# A nanobody against a DUF995 domain-containing protein

The surface that this nanobody covers on its target, a DUF995 domain-containing protein from Hyphomicrobiales, is built from strands and the loops between them. It presents a hydrophobic patch, a stretch of backbone around a proline, and a positively charged arginine.

Target sequence: MTILTKDMLAIIMIGTTHVVDMGGKSAFVHYETADRAHMLLPDGTRFHGLWTLQDDGYKVEWQDGPTGSWKLDHAPGAIDYVDATGIVRGRISRIDFGDPESLAA

Starting nanobody sequence: EVQLVESGGGVVQPGRSLRLSCAASGFTLSKNLMSWVRQAPGKGLEWIGDIWTKGFTNYNPSLKSLVTISRDDSTNTLYLQMNSLRAEDTAIYYCAKFYEVNGKTRLLWGKGTLVTVSS

A model of the two together, with the target as the first chain:
Amino acid sequence: MTILTKDMLAIIMIGTTHVVDMGGKSAFVHYETADRAHMLLPDGTRFHGLWTLQDDGYKVEWQDGPTGSWKLDHAPGAIDYVDATGIVRGRISRIDFGDPESLAA
Amino acid sequence: EVQLVESGGGVVQPGRSLRLSCAASGFTLSKNLMSWVRQAPGKGLEWIGDIWTKGFTNYNPSLKSLVTISRDDSTNTLYLQMNSLRAEDTAIYYCAKFYEVNGKTRLLWGKGTLVTVSS
Repeated sequence: MTILTKDMLAIIMIGTTHVVDMGGKSAFVHYETADRAHMLLPDGTRFHGLWTLQDDGYKVEWQDGPTGSWKLDHAPGAIDYVDATGIVRGRISRIDFGDPESLAA
Repeated sequence: EVQLVESGGGVVQPGRSLRLSCAASGFTLSKNLMSWVRQAPGKGLEWIGDIWTKGFTNYNPSLKSLVTISRDDSTNTLYLQMNSLRAEDTAIYYCAKFYEVNGKTRLLWGKGTLVTVSS
């Protein structure tokens, strides 16, 4: 189990879309640039916001939504989305290059 | 003054249901990501679930079928409905919000409410 550091996060986040399993349904989070992000929750709710890389995590400030700090915990075959207290909040099932869900529109 | 006050705990028999309440003051529940967590005797914190600002709920997969989180914005009160309670559900239950100070995420939580599941 390895918390991903800033350089690894930059590689797997910037310009990609993370597909996160939330109770058998998917959320989509697109990191459009080094500081802009977009999310689609399983119920169709959308967020747009700003994000910032940190040494072993990242912070996201969703417009009209929550602000939080997160880490990615890597193990063979799994990347878990972890909050600042170490609680697993979701699992990344797929990382796509680009914005296939058109979240930045 | 920001406060979270949990209530509704007590001693219940296995198989029964219980609804916990969390009264919030000093901030608006619907503008925050709110969570329920619990701590069983001698154990660490276990996340039960959360409710997002626009009403989306996400649950710990191991508890998903047993719990429901809801919010009443008119009374600024968060709820946890628990069904089919088991002895292993004995714990202190807390409602919580995350907030940031000096770039660090902190947990604001109340005193908790004890649920004891005993036959």

The complexes are computer models, and every binding outcome is a prediction drawn from them rather than a measurement. Residues are numbered sequentially along each chain, not by an antibody scheme.

In the starting model, the binder's CDR2 residues W52 and F56 cover the hydrophobic patch of target M22, M39, L41 and F47. Binder L33 lies against target P66, while binder S35, W47 and D50 gather around target R89. CDR3 reaches target K59, S69 and D83. Each step changes the binder and is compared with the reference, the best design up to that point.

## CDR3 and the partners of target R89

Step 1 makes two changes in CDR3, F98D and R106T. F98 rests against target D83, and R106 has no steady contact with the target. The variant is a better predicted binder and becomes the reference. D98 forms a hydrogen bond with the backbone of target S69, while T106 only grazes target A84. Trading an aromatic ring beside an acid for a hydrogen bond plausibly helps, though the effects of the two changes cannot be separated.

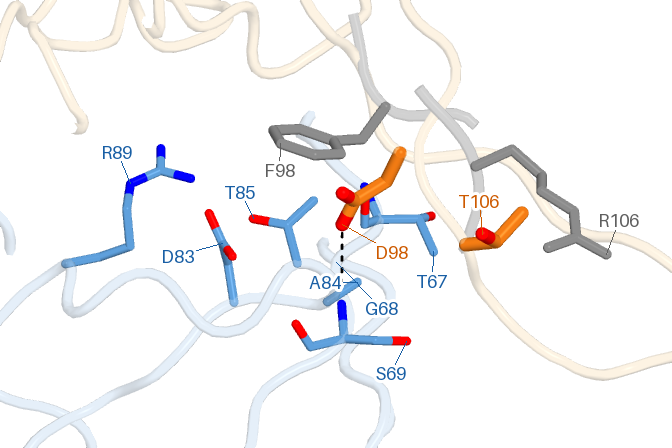
F98D and R106T near target S69, D83 and A84, with old side chains in gray, new ones in orange and target residues in blue. Only one of the repeated predictions is pictured each time, with dashes for its possible hydrogen bonds; the text goes by what most predictions agree on, which may be fewer bonds.

Step 2 combines S35Y in CDR1 with N58M in CDR2. S35 hydrogen-bonds to target R89, and N58 touches target M22. The pair scores far below the reference. Y35 meets target I87 instead of bonding to R89, and M58 lies against target M22 and R89. Although contacts appear elsewhere, binder L33 loses target P66 and binder L45 loses target I87, suggesting that the larger side chains shift the fit.

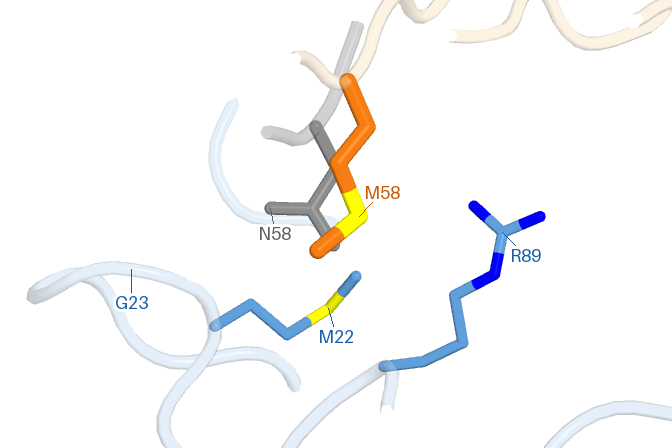
N58M with target M22, G23 and R89.

In step 3, S35Q replaces the same serine, and F56Y adds a hydroxyl to the ring that covers target M22, L41, P42 and D43. Together they are expected to reduce affinity sharply. The model gives no reliable placement of the binder, so new contacts cannot be read. Glutamine may be too long for the serine's site, or the hydroxyl may be costly to bury.

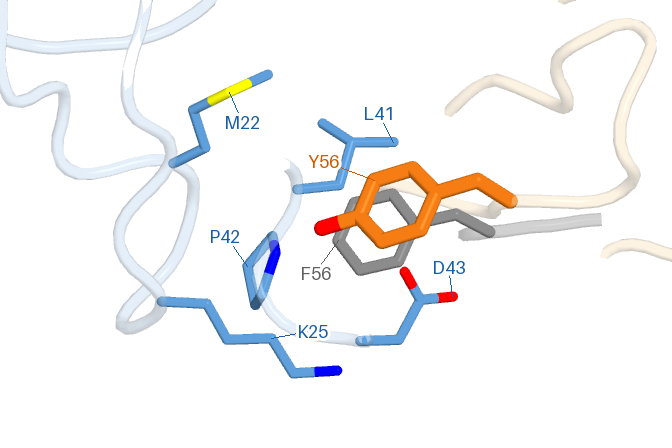
F56Y among target M22, L41, P42 and D43.

Step 4 tries L33F alone, enlarging the CDR1 leucine that sits on target P66. The result is a poorer predicted binder. F33 keeps P66 and also reaches target R89, so the added contact brings no net benefit. One possibility is that the rigid ring crowds the arginine among its polar partners.

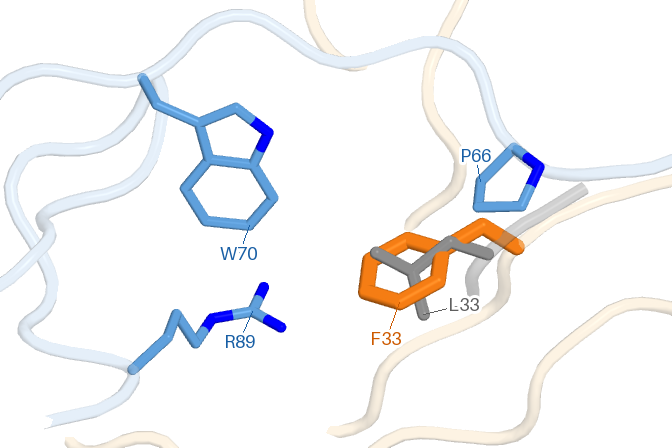
L33F beside target P66, W70 and R89.

Step 5 introduces L107M at a CDR3 position that leans on target T85. The change is computed to be favorable and is carried forward. M107 leans on the same threonine, so the contacts do not explain the gain. The unbranched, flexible methionine may simply settle more easily against this loop.

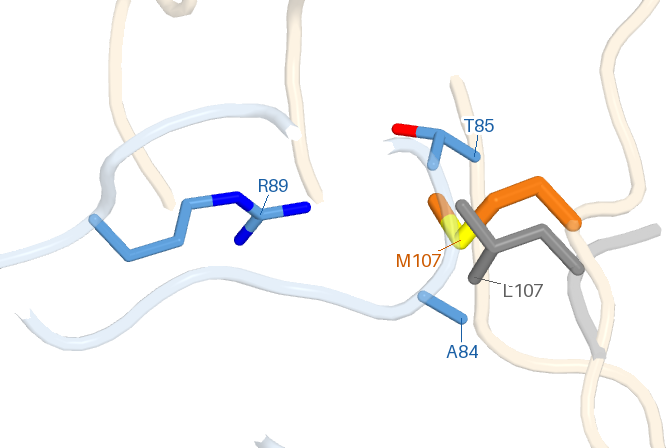
L107M with target A84, T85 and R89.

## CDR2 and the hydrophobic patch

Step 6 pairs S35G with K54V. The first removes the hydroxyl that bonds to target R89, and the second shortens a side chain lying along target T45 and F47. This variant scores far below the reference, and its bound position is uncertain. The lost hydrogen bond, a more flexible backbone or valine's shorter reach could each contribute.

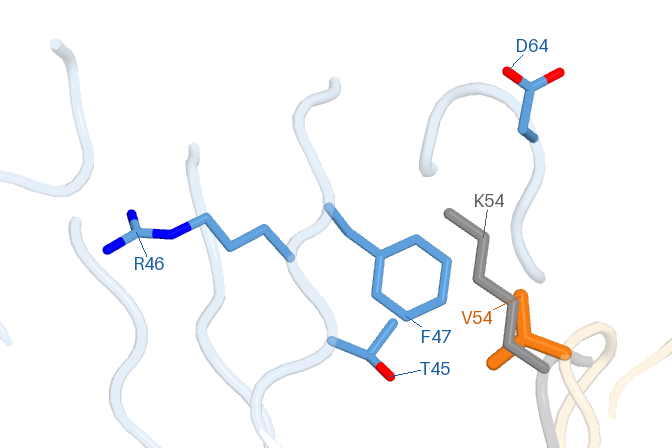
K54V near target T45, R46, F47 and D64.

Step 7 makes the single change T53N, where the threonine touches target G65 and P66. Predicted binding is essentially unchanged, and the reference keeps T53. N53 contacts target F47 and G65 and hydrogen-bonds to the backbone of target D64. One small polar residue appears to stand in for another, with different contacts of similar worth.

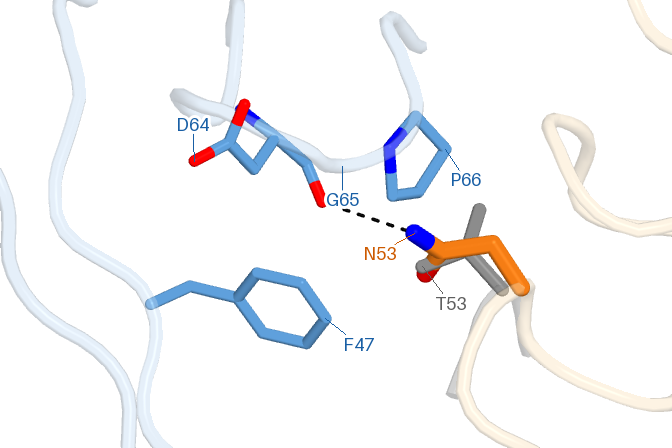
T53N with target F47, D64, G65 and P66.

Step 8 joins L33F to W52S. In the reference, L33 contacts target P66 and W70, and W52 spreads over target M39, L41, F47 and P66. The combination is computed to be strongly unfavorable, with no dependable model of the complex. L33F alone costs less, albeit on an earlier reference, which suggests that leaving a small polar serine over the hydrophobic patch adds to the penalty.

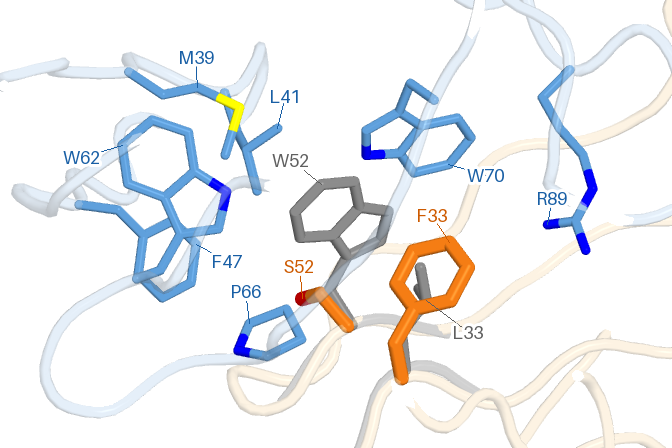
W52S and L33F, laid onto the reference pose, near target M39, L41, F47, P66 and W70.

Step 9 gives that tryptophan a milder replacement, W52Y, which is expected to reduce affinity. Y52 retains target L41 and P66 but gives up M39 and F47. Being aromatic is evidently not sufficient here, perhaps because tyrosine brings a polar hydroxyl to a nonpolar surface.

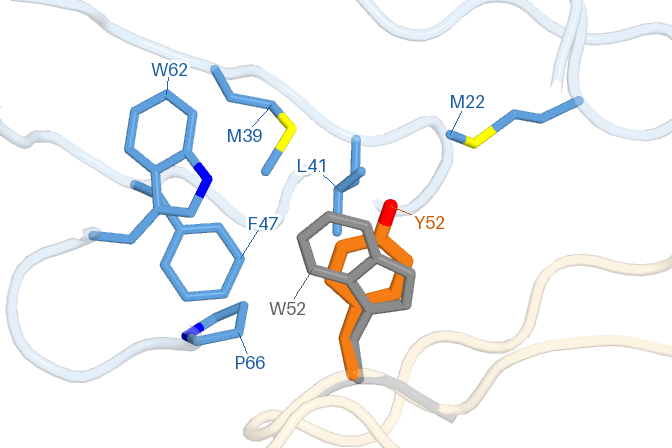
W52Y with target M39, L41, F47 and P66.

Step 10 combines W52I, on the same patch, with E100R in CDR3, where the glutamate forms a salt bridge with target K59. The variant scores above the reference, and both changes are kept. I52 sits against target M22 and L41. R100 lies along target Q54, hydrogen-bonds to it and forms a salt bridge with target D56.

Neighboring contacts rearrange as well. Binder K31 and L33 gain backbone-to-backbone hydrogen bonds with target T67, binder T53 moves from target G65 and P66 to F47, and binder K54 leaves target T45. A compact, wholly nonpolar isoleucine may let CDR1 approach the target strand, but the gain could equally come from the arginine.

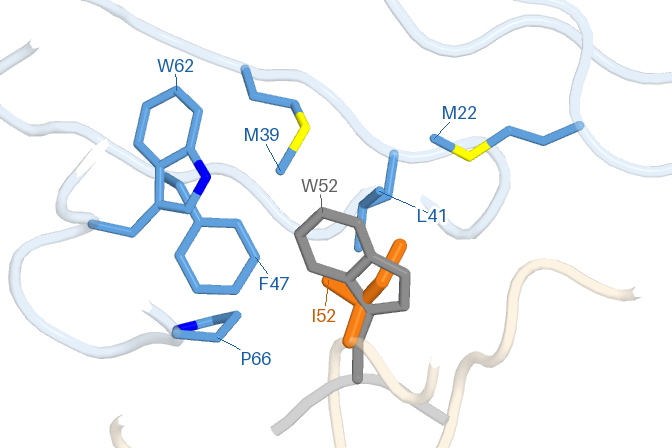
W52I among target M22, M39, L41, F47 and P66.

Step 11 makes S30E and T53V. S30 only brushes target G65 and P66, while T53 now rests on target F47. The variant is a much poorer predicted binder and cannot be placed with confidence. Valine resembles threonine in shape but lacks its hydroxyl, so polarity may matter at position 53. Alternatively, a charged glutamate may fit badly at the rim.

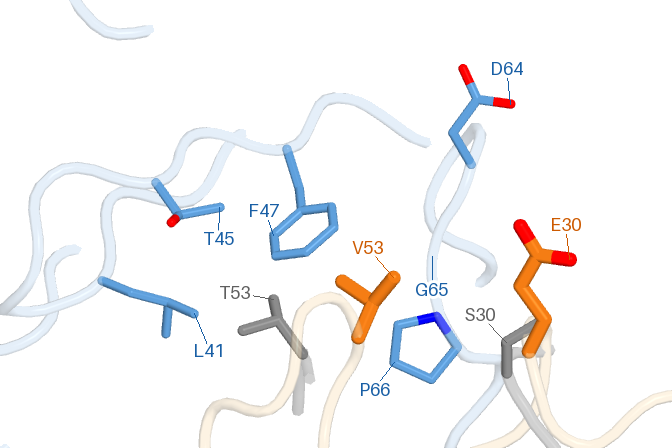
T53V and S30E near target F47, G65 and P66.

## Around target R89 and the P66 strand

Step 12 applies D50T to the aspartate that lies against target R89 and forms a salt bridge with it. This change alone is expected to reduce affinity greatly. T50 still hydrogen-bonds to the arginine, but a neutral hydroxyl probably cannot replace the charge pairing. The effects also spread: binder L33 gains packing against target T67 and G68, while binder F56 loses target D43 and binder D98 loses a hydrogen bond to target S69.

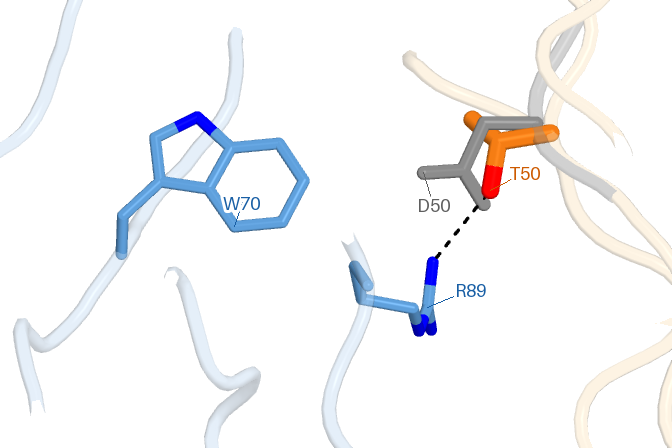
D50T beside target W70 and R89.

Step 13 introduces two aromatic residues, S35W and T106F. S35 bonds to target R89, whereas T106 makes only glancing contact with target A84. The pair scores far below the reference and yields no trustworthy binding geometry. Tryptophan is probably too bulky for the space beside the arginine, although a cost from F106 cannot be excluded.

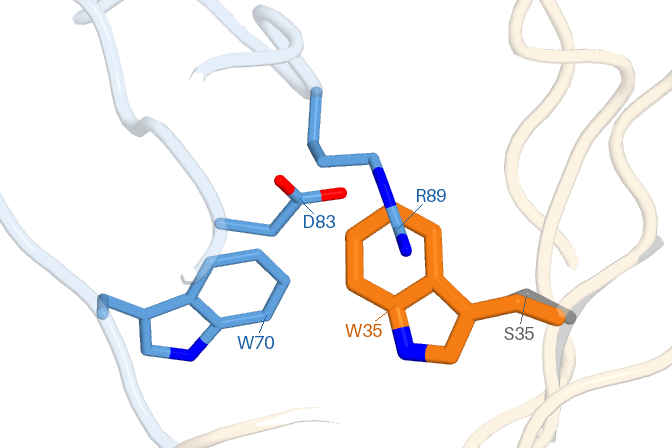
S35W, laid onto the reference pose, with target W70, D83 and R89.

Step 14 tests N32P, at a CDR1 residue that just skims target P66 and T67. The change is computed to be highly unfavorable, and the binder's position becomes uncertain. The likely cause lies in the backbone. Both neighbors, binder K31 and L33, hydrogen-bond to target T67 in the reference, and proline's restricted geometry could distort that pairing.

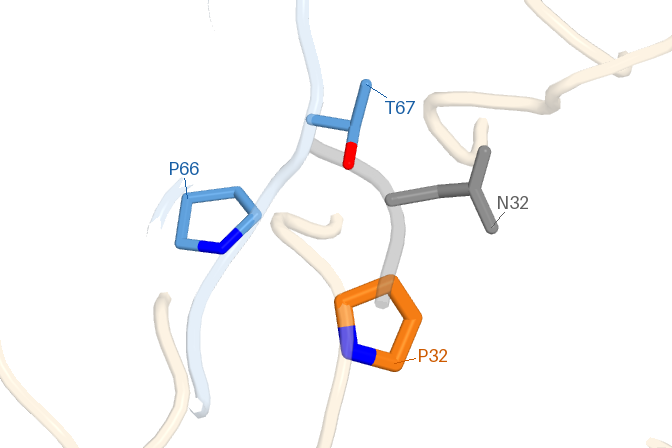
N32P next to target P66 and T67.

Step 15 couples L33T with T53H. L33 contacts target P66 and W70 and pairs its backbone with target T67, while T53 touches target F47. A far poorer predicted binder results, with no well-defined docking. Threonine may offer too little hydrophobic surface at position 33, or histidine may be too large at position 53.

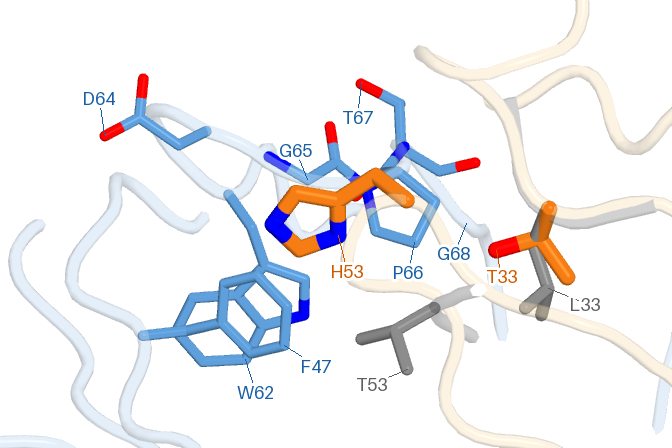
T53H and L33T, laid onto the reference pose, near target F47, P66 and T67.

In step 16, S30F and T53I put hydrophobic side chains in place of the serine at the edge of target G65 and P66 and the threonine on target F47. They are expected to reduce affinity substantially. No reliable contacts are available to explain this, but the added bulk or the loss of either hydroxyl may disturb the approach to the strand.

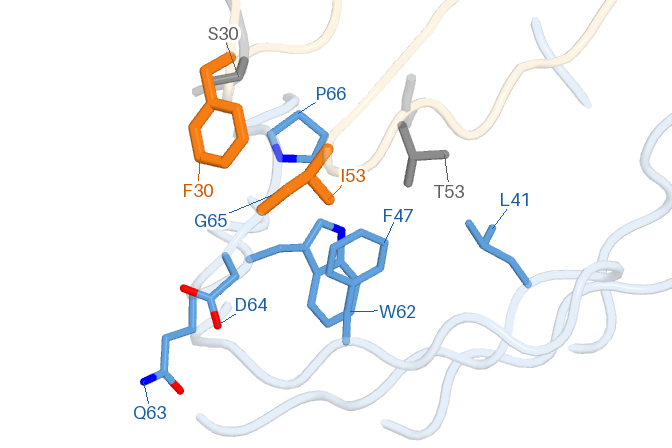
T53I and S30F, laid onto the reference pose, with target F47, G65 and P66.

Step 17 makes S35D alone, turning the hydrogen-bond partner of target R89 into an acid. The variant scores far below the reference, even though D35 forms a salt bridge with the arginine. Binder T105 gains target S69, but binder L33, L45 and I52 lose their packing against target P66, I87 and M22, respectively. With binder D50 already paired to R89, a second carboxylate may bring repulsion and a burial cost that outweigh the new bridge.

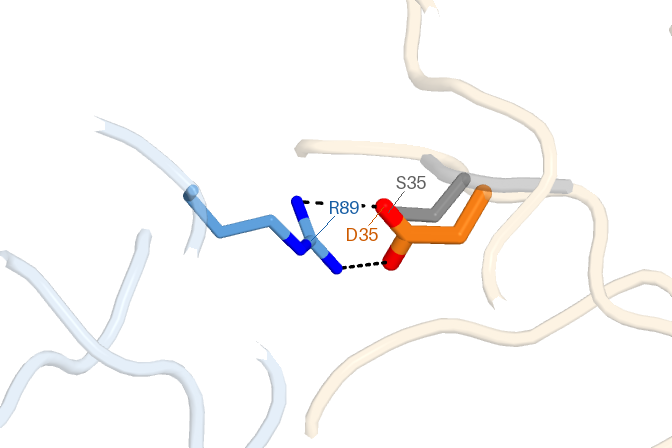
S35D with target R89.

Step 18 changes adjacent CDR1 residues through N32R and L33S. N32 lightly touches target P66 and T67, and L33 supplies both packing against target P66 and W70 and a backbone bond to T67. The pair is computed to be very unfavorable, leaving the bound arrangement unresolved. Serine would remove the leucine's nonpolar surface, and a long, charged arginine may be hard to accommodate so near the strand.

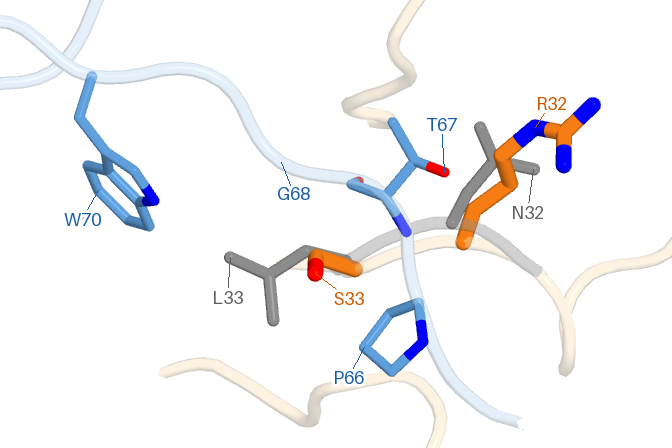
L33S and N32R, laid onto the reference pose, near target P66, T67, G68 and W70.

## The interface as a whole

The best design is the one from step 10, which carries W52I, F98D, E100R, R106T and L107M. It is a far better predicted binder than the starting nanobody, and its interface is modeled with confidence.

Final nanobody sequence: EVQLVESGGGVVQPGRSLRLSCAASGFTLSKNLMSWVRQAPGKGLEWIGDIITKGFTNYNPSLKSLVTISRDDSTNTLYLQMNSLRAEDTAIYYCAKDYRVNGKTTMLWGKGTLVTVSS

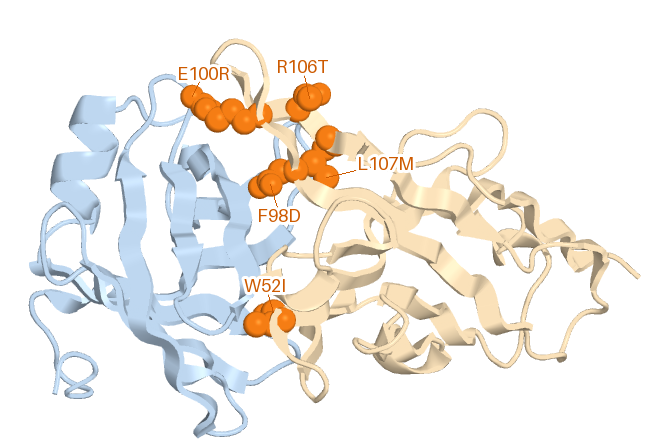
The whole final complex, with the target in pale blue, the binder in pale orange and the side chains that differ from the start as orange spheres.

At target R89, the predictions favor an acid at binder position 50 and a small, neutral hydrogen-bonding serine at 35, with framework W47 alongside. Neutralizing the first with threonine or charging the second with aspartate carries a large predicted cost. Every other replacement of S35 also fares badly, though always in company with a second change.

Over target M22 and L41, they favor nonpolar side chains, as in binder I52 and F56, with a small polar threonine or asparagine at 53 beside target F47. Along target P66 and T67, they favor leucine at binder position 33 and a CDR1 backbone able to pair with the strand. Tyrosine at 52, phenylalanine at 33 and proline at 32 each lower predicted affinity on their own and are best avoided.

In CDR3, the favored design matches polar groups to polar surface, with D98 bonding to target S69 and R100 to target Q54 and D56, although neither change is tested alone. Against the target loop at A84 and T85, the predictions prefer a flexible methionine to leucine at binder position 107.